# Side-chain changes in an antibody Fv directed at a peptidase C39 domain

A tryptophan, set in a strand and met by two heavy-chain loops, is the most distinctive residue of this site on a bacterial peptidase C39 domain-containing protein. All structures and binding outcomes described here are computed, not measured.

Target: MNVTYIHEPTDLQCGQAVLAMVLGLPVAQVAEDLQNDRETDLKEMKSYLRAHGAWVSDVRVQVTEKSSLPPVCMLSLETPRCWHWSLYCDGTFYDPEHGVLDDFPDSARRYYWEIRL

Starting Fv: VH: QVQLQQSGPRLVRPSQTLSLTCAISGDLEDEDFALFSWIRQSPSRGLEWLGRTDLEDPSFNDYAVSVKSRITVNPDTSRNQFTLQLNSVTPEDTALYYCARVYIFFGSVPHFYFDYWGQGTLVTVSS VL: QSALTQPASVSGSPGQSITISCTGTSSDVGDYNYVNWYQQHPDKAPKVLLYETNRRASGVSSRFSGSKSGNTASLTISGLQAEDQADYHCSSYAGEEGAVFGGGTKLTVL

Here is the predicted structure of the unmutated complex.
Amino acid sequence: MNVTYIHEPTDLQCGQAVLAMVLGLPVAQVAEDLQNDRETDLKEMKSYLRAHGAWVSDVRVQVTEKSSLPPVCMLSLETPRCWHWSLYCDGTFYDPEHGVLDDFPDSARRYYWEIRL
Amino acid sequence: QVQLQQSGPRLVRPSQTLSLTCAISGDLEDEDFALFSWIRQSPSRGLEWLGRTDLEDPSFNDYAVSVKSRITVNPDTSRNQFTLQLNSVTPEDTALYYCARVYIFFGSVPHFYFDYWGQGTLVTVSS
Amino acid sequence: QSALTQPASVSGSPGQSITISCTGTSSDVGDYNYVNWYQQHPDKAPKVLLYETNRRASGVSSRFSGSKSGNTASLTISGLQAEDQADYHCSSYAGEEGAVFGGGTKLTVL
């Protein structure tokens, strides 16, 4: 899976940016389809992916180590300032706020849901 | 929809432990953040958040600073319920206690609100 | 002591508009934070009206609206009706303090 990095258009739209990166869609289209241009909940994230043909795991998995991550997953990360959505794909973190990273952003509580396209 | 049913004693002596249970029923849907809080209400302090539990991950538990030294919120996933334990109570802990489900959003700051509430349990702390 | 300040009571007549204020600090109502509003009828649990400052919960009438300016959030009820007579509570997320609530406002419909 080749990910084209997308920076969140606003501080509120990390969820839409993750969905856009996974599905190869414009962020504006994702926001319009969701009828939501602000913070997203887990139900919106899962439902949108599934509606576009992705398989998404049902139950969150707590994680501390990068080596435990599946090949593609969305992440819920508790960072010092916010709790936000991020994307992991094949060794690389595509974080809507912090850019393309080799490791987790500085974060405390971390969960993932596996994604298969 | 989700329903929350509270139980527990209505009278507790000073210095003892207040213990309440909240049973969860109904359709939680396919949502795997199972977050719940205890909130109390009194004439002098109004509504006061006490803490939050995650039925699936105790590391997600948080407690209000004002009660942090005395409080425990324990999930019991096998019975689909959670409990409040508040130690060393005084008459200042007399209040109407609610359990509530926490609905959470992700973004610049975690935002949440309480979308389902239990019926309330008036607990009196007196000799 | 509540962390957020609300008037103790407000009143209005059917058909009028009223506004209930909720004032805090930059760390709870101000910068980047959202305010939620709850309605509570006598002997009932609170019910969420608004979340994220101005979004209505499911089934909530468009007569209820919310706004925020500086450290003050406002709940506005237009077209006041008898069933709006209740207590109204604001709440915000205050970081490590968790959720904080206002002292509550009793609305009387005359």

Binder residues carry H: (heavy chain) or L: (light chain), and target residues have no prefix. Numbering is sequential along each chain. Each mutant derives from the current lead, initially the starting Fv, and its changes are dropped unless it takes over.

## 1. H:Asp32→Pro

H:Asp32→Pro in CDR-H1 leaves predicted affinity about the same. Proline still rests against Leu42 but gives up the Lys46 salt bridge and hydrogen bonds to Arg60 and Trp113. A new H:Glu56–Arg60 salt bridge may compensate.

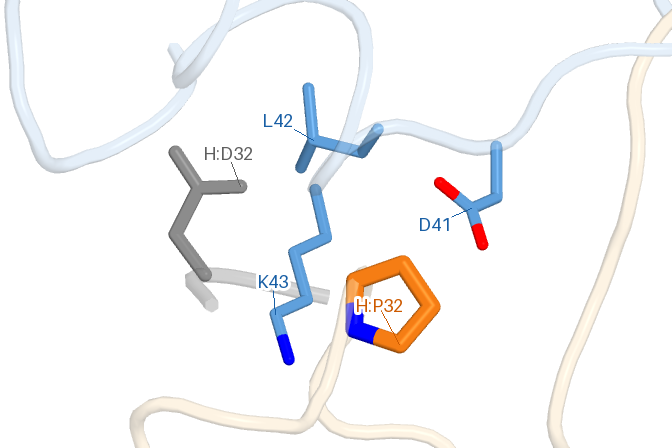
H:Asp32→Pro, with the old side chain (gray) overlaid on the new (orange) near target Asp41, Leu42 and Lys43 (blue). Here and below, any dashes link polar atoms that lie close in one sampled model; the text counts only contacts that most of the models share.

## 2. H:Asp54→Trp

H:Asp54→Trp in CDR-H2 is predicted to impair binding. Packing against Arg60 and Trp83 replaces the Arg60 salt bridge, while H:Ile104 loses touch with Trp83. The added bulk apparently cannot repay those losses.

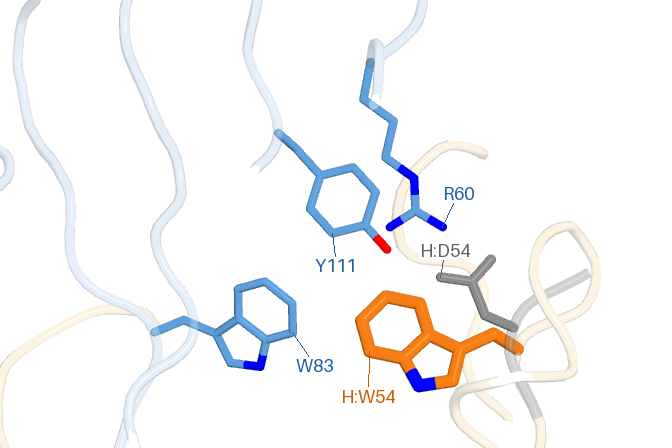
H:Asp54→Trp with Arg60, Trp83 and Tyr111.

## 3. H:Ser59→Asp, H:Phe106→Pro, L:Tyr34→Phe

Combining H:Ser59→Asp, H:Phe106→Pro and L:Tyr34→Phe gives a mutant that scores below the current lead. In CDR-H3, proline, which has no amide hydrogen, loses the backbone hydrogen bond with Thr40 and packs only against Trp85. The CDR-H2 and CDR-L1 changes remove hydrogen bonds to Arg109 and Glu39, respectively. Their individual costs cannot be separated.

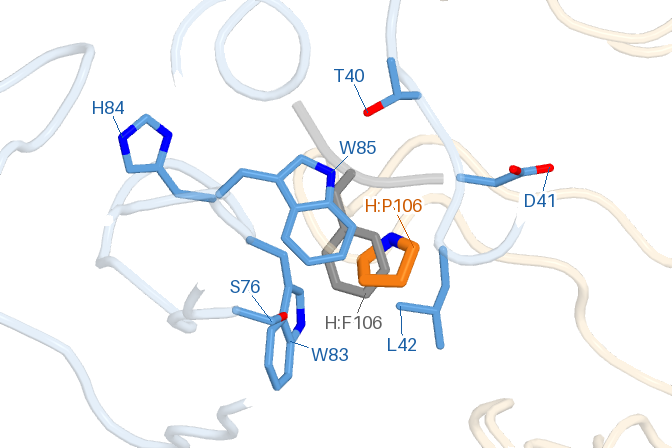
H:Phe106→Pro with Thr40, Ser76, Trp83 and Trp85.

## 4. H:Val109→Leu

With H:Val109→Leu in CDR-H3, predicted affinity holds steady. Either side chain only grazes Arg81 and Cys82, suggesting that the extra carbon finds little to bury.

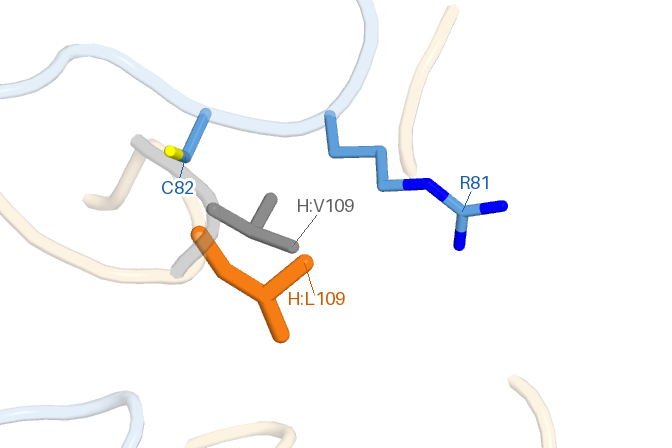
H:Val109→Leu with Arg81 and Cys82.

## 5. H:Ser108→Tyr

The CDR-H3 mutant H:Ser108→Tyr scores about level with the current lead. Tyrosine lies against Asp11 as serine does, gaining no new partner, and H:Phe105 loses contact with Glu39.

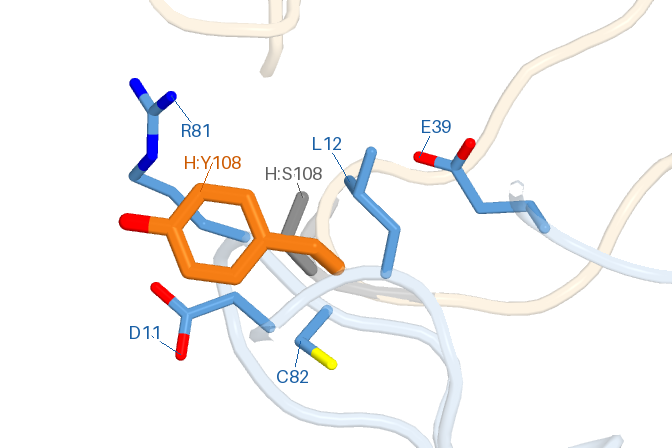
H:Ser108→Tyr with Asp11, Leu12 and Glu39.

## 6. H:Phe33→Pro

H:Phe33→Pro in CDR-H1 is predicted to improve binding and becomes the current lead. Packing against Tyr111 and Trp113 disappears, and proline makes no lasting contact, so the benefit is probably indirect. H:Asp54 and H:Asp57 switch to salt bridges with Arg109, H:Glu56 takes over Arg60, and H:Arg52 no longer sits near the like charge of Arg109.

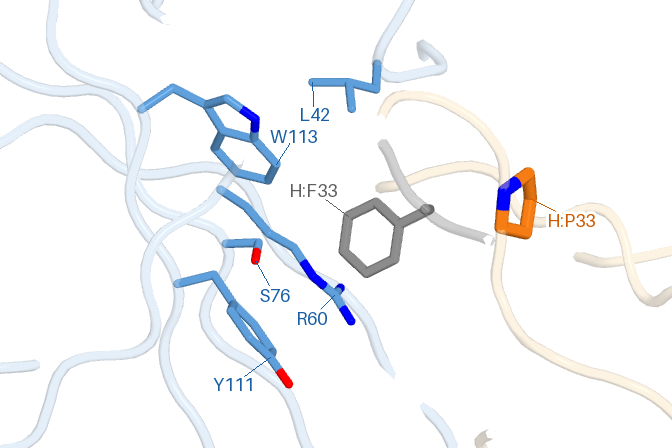
H:Phe33→Pro with Arg60, Tyr111 and Trp113.

## 7. H:Phe106→His

Predicted affinity falls with H:Phe106→His. Histidine keeps the Thr40 backbone bond and the packing on Trp83 and Trp85, adding a Ser76 hydrogen bond and contact with His84. The cost may lie elsewhere: the H:Glu31–Lys46 and H:Asp57–Arg109 salt bridges break, and H:Leu35 leaves Trp83.

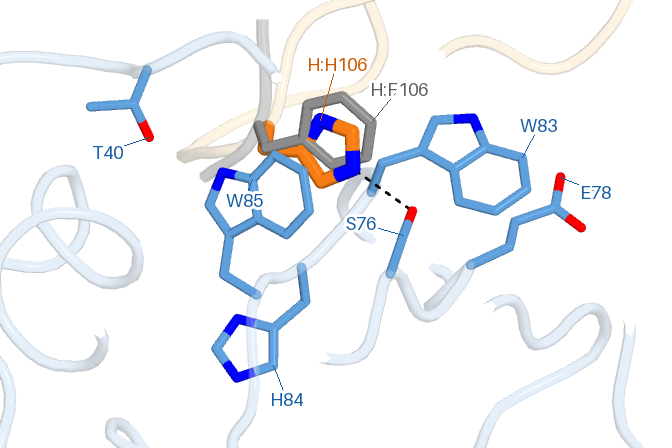
H:Phe106→His with Thr40, Ser76, Trp83, His84 and Trp85.

## 8. H:Phe60→Arg

H:Phe60→Arg in CDR-H2 scores below the current lead. Phenylalanine covers Glu78, Thr79, Pro80, Ala108 and Arg109. Arginine pairs with Glu78 but surrenders most of that surface and brings positive charge beside Arg109, plausibly a poor trade in this setting.

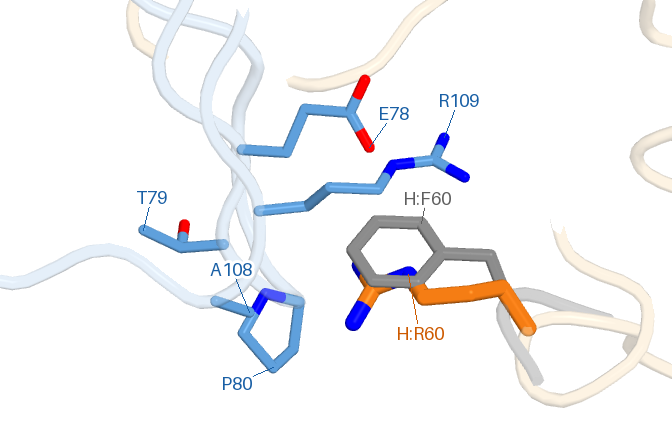
H:Phe60→Arg with Glu78, Thr79, Pro80, Ala108 and Arg109.

## 9. L:Arg55→Trp

L:Arg55→Trp in CDR-L2 is predicted to impair binding severely. Tryptophan still lies against Arg38 and removes a like-charge pairing, but the Asn36 hydrogen bond is lost. Heavy-chain contacts with Lys46, Thr79 and Trp83 also disappear, suggesting a wider disturbance.

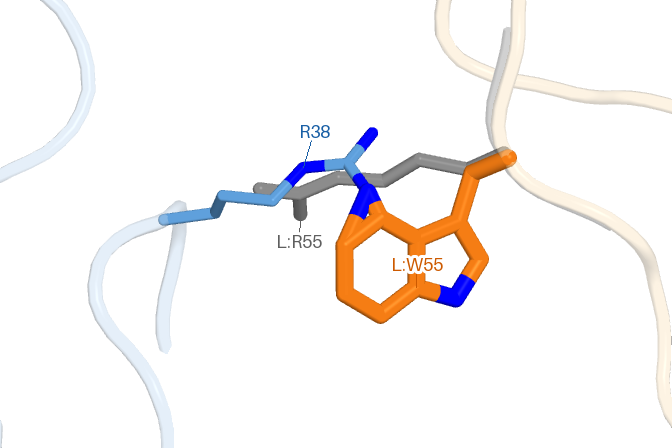
L:Arg55→Trp near Arg38, with the old binder overlaid on the new pose.

## 10. H:Asp57→Ser

With H:Asp57→Ser in CDR-H2, predicted affinity falls. Serine cannot maintain the Arg109 salt bridge, and the binder shifts: H:Asp54 returns to Arg60, and H:Arg52 again approaches Arg109. The acid may help hold this lead's arrangement.

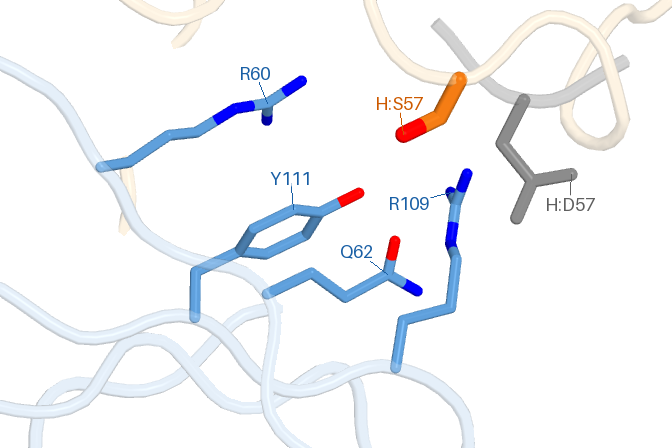
H:Asp57→Ser with Arg60, Gln62, Arg109 and Tyr111.

## 11. H:Asp32→Pro, H:Phe60→Arg, H:Phe106→His

Together, H:Asp32→Pro, H:Phe60→Arg and H:Phe106→His are predicted to improve binding, and all pass into the current lead. The binder repositions, and H:Pro32 nestles against Trp83, Tyr111 and Trp113, whereas the aspartate had no stable partner. H:Arg60 pairs with Glu78, H:His106 bonds to Ser76, and H:Glu31 reaches the Leu42 backbone.

Singly, the proline was neutral in the starting Fv and the other changes were unfavorable. They may cooperate through the new pose, but none can take sole credit.

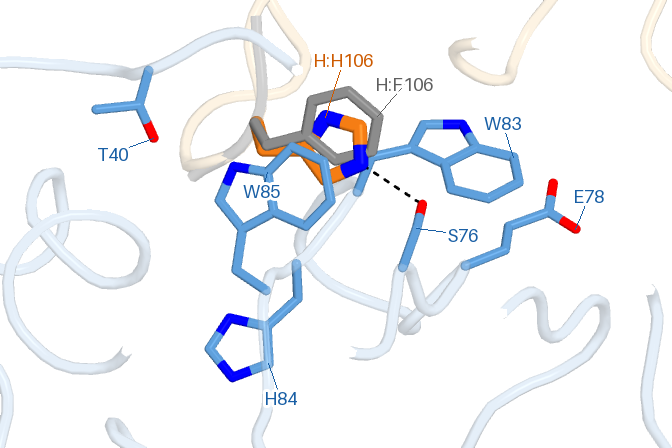
H:Phe106→His in the combined mutant, with Thr40, Ser76, Trp83 and Trp85.

## 12. H:Asp30→Tyr

The CDR-H1 mutant H:Asp30→Tyr scores below the current lead. Aspartate engages both the charge and the backbone of Arg60 and hydrogen-bonds to Trp113. Tyrosine merely brushes Leu42 and Arg60, so a compact acid seems better suited here.

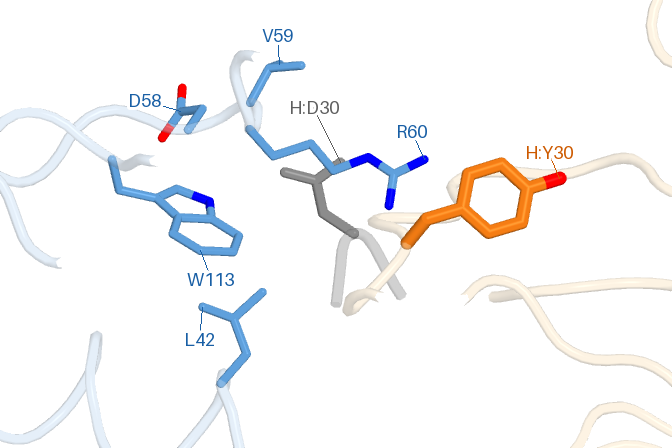
H:Asp30→Tyr with Leu42, Val59, Arg60 and Trp113.

## 13. H:Tyr103→Arg

Predicted affinity rises with H:Tyr103→Arg in CDR-H3, making this mutant the current lead. A salt bridge replaces the tyrosine's hydrogen bond and packing with Asp41. Charge pairing likely outweighs the new proximity of acidic H:Glu31 to that same aspartate.

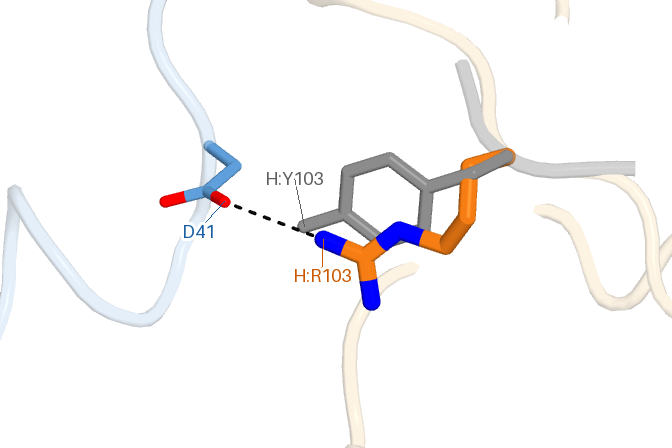
H:Tyr103→Arg with Asp41.

## 14. L:Arg55→Lys

L:Arg55→Lys makes little difference to predicted affinity. Lysine trades Arg38 packing and a Glu44 salt bridge for a hydrogen bond to Asn36. Set beside the tryptophan mutant, this suggests that either long, basic side chain can serve.

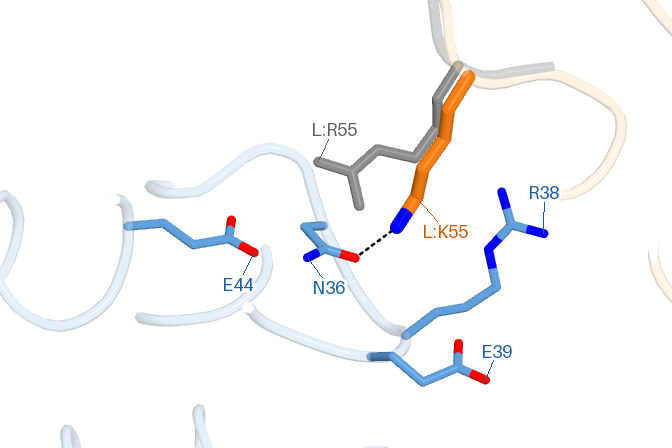
L:Arg55→Lys with Asn36, Arg38, Glu39 and Glu44.

## 15. L:Asp31→Gly

L:Asp31→Gly in CDR-L1 scores above the current lead and replaces it. Neither residue touches the target consistently, and L:Tyr34 loses packing against Arg38 and Glu39. The contacts do not explain the gain.

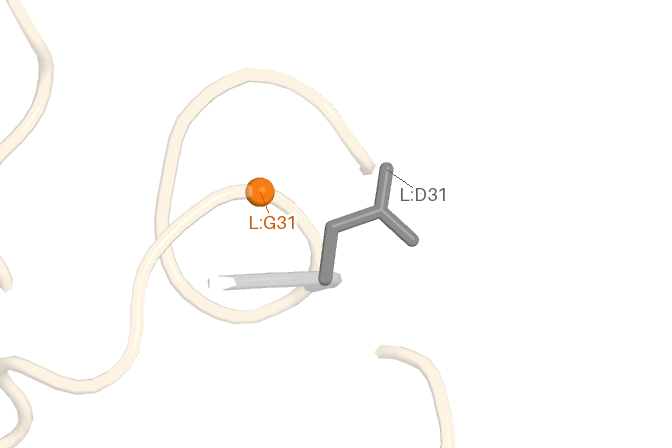
L:Asp31→Gly, with the old binder overlaid on the new pose and no target residue near enough to draw.

## 16. L:Asn33→Asp

Predicted affinity is essentially unchanged by L:Asn33→Asp in CDR-L1. A glancing contact with Arg38 becomes a hydrogen bond from the binder's backbone, but the added charge forms no salt bridge.

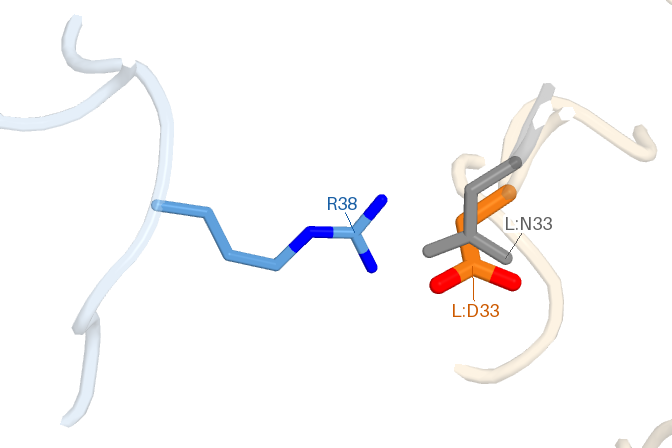
L:Asn33→Asp with Arg38.

## 17. H:Glu31→Trp, H:Pro33→Ala, L:Arg55→Asn

With H:Glu31→Trp, H:Pro33→Ala and L:Arg55→Asn, predicted affinity falls sharply. Tryptophan loses the glutamate's contacts with Asp41 and Leu42, and neighboring H:Asp30 releases Arg60. Alanine retains contact with Trp83, while asparagine bonds to Arg38 rather than Asn36. Disruption of CDR-H1 is a plausible cause, though no change is isolated.

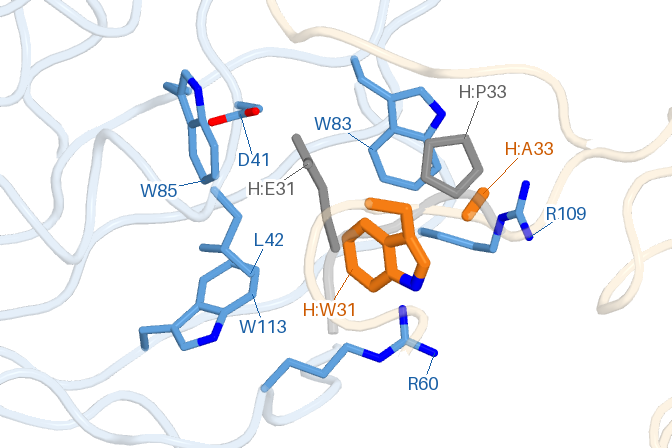
H:Glu31→Trp and H:Pro33→Ala with Asp41, Leu42, Arg60 and Trp83.

## The resulting design

Mutant 15 is the best overall, scoring far above the starting Fv with a confidently predicted interface. It carries H:Asp32→Pro, H:Phe33→Pro, H:Phe60→Arg, H:Tyr103→Arg, H:Phe106→His and L:Asp31→Gly.

Final Fv: VH: QVQLQQSGPRLVRPSQTLSLTCAISGDLEDEPPALFSWIRQSPSRGLEWLGRTDLEDPSRNDYAVSVKSRITVNPDTSRNQFTLQLNSVTPEDTALYYCARVRIFHGSVPHFYFDYWGQGTLVTVSS VL: QSALTQPASVSGSPGQSITISCTGTSSDVGGYNYVNWYQQHPDKAPKVLLYETNRRASGVSSRFSGSKSGNTASLTISGLQAEDQADYHCSSYAGEEGAVFGGGTKLTVL

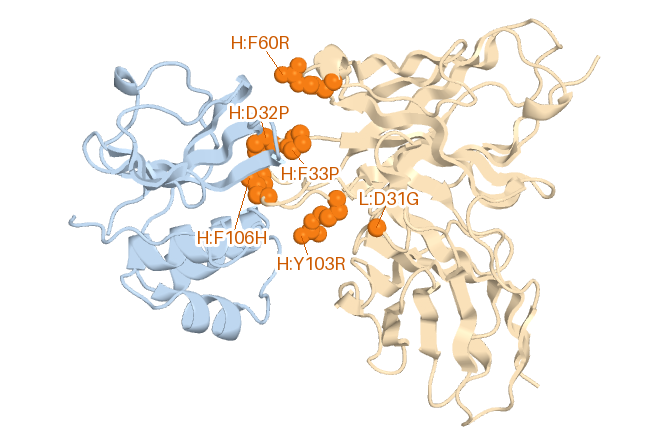
The final complex, with the target pale blue, the binder pale orange and changed side chains as orange spheres.

## What this target wants from a binder

The predictions favor compact rings around Trp83. H:Pro32 and H:Pro33 pack against it, as does H:His106, which also reaches Ser76 and Trp85. Backbone hydrogen bonds from H:His106 to Thr40 and from H:Gly107 to Trp83 secure CDR-H3.

Around this center, they favor complementary charges: acids at H:30 and H:56 for Arg60, an acid at H:54 for Arg109, and arginines at H:103 for Asp41 and H:60 for Glu78. H:Pro32, H:Arg60 and H:His106 are best treated as a set, since their benefit appears only in combination. On the light chain, arginine or lysine suits L:55 beside Asn36 and Arg38, and glycine is preferred to aspartate at L:31 for unclear reasons.

The predictions argue against bulky aromatics in place of the charged residues at H:30, H:54 and L:55. Tryptophan at H:31 and proline at H:106 are also suspect, although each was seen only alongside other changes.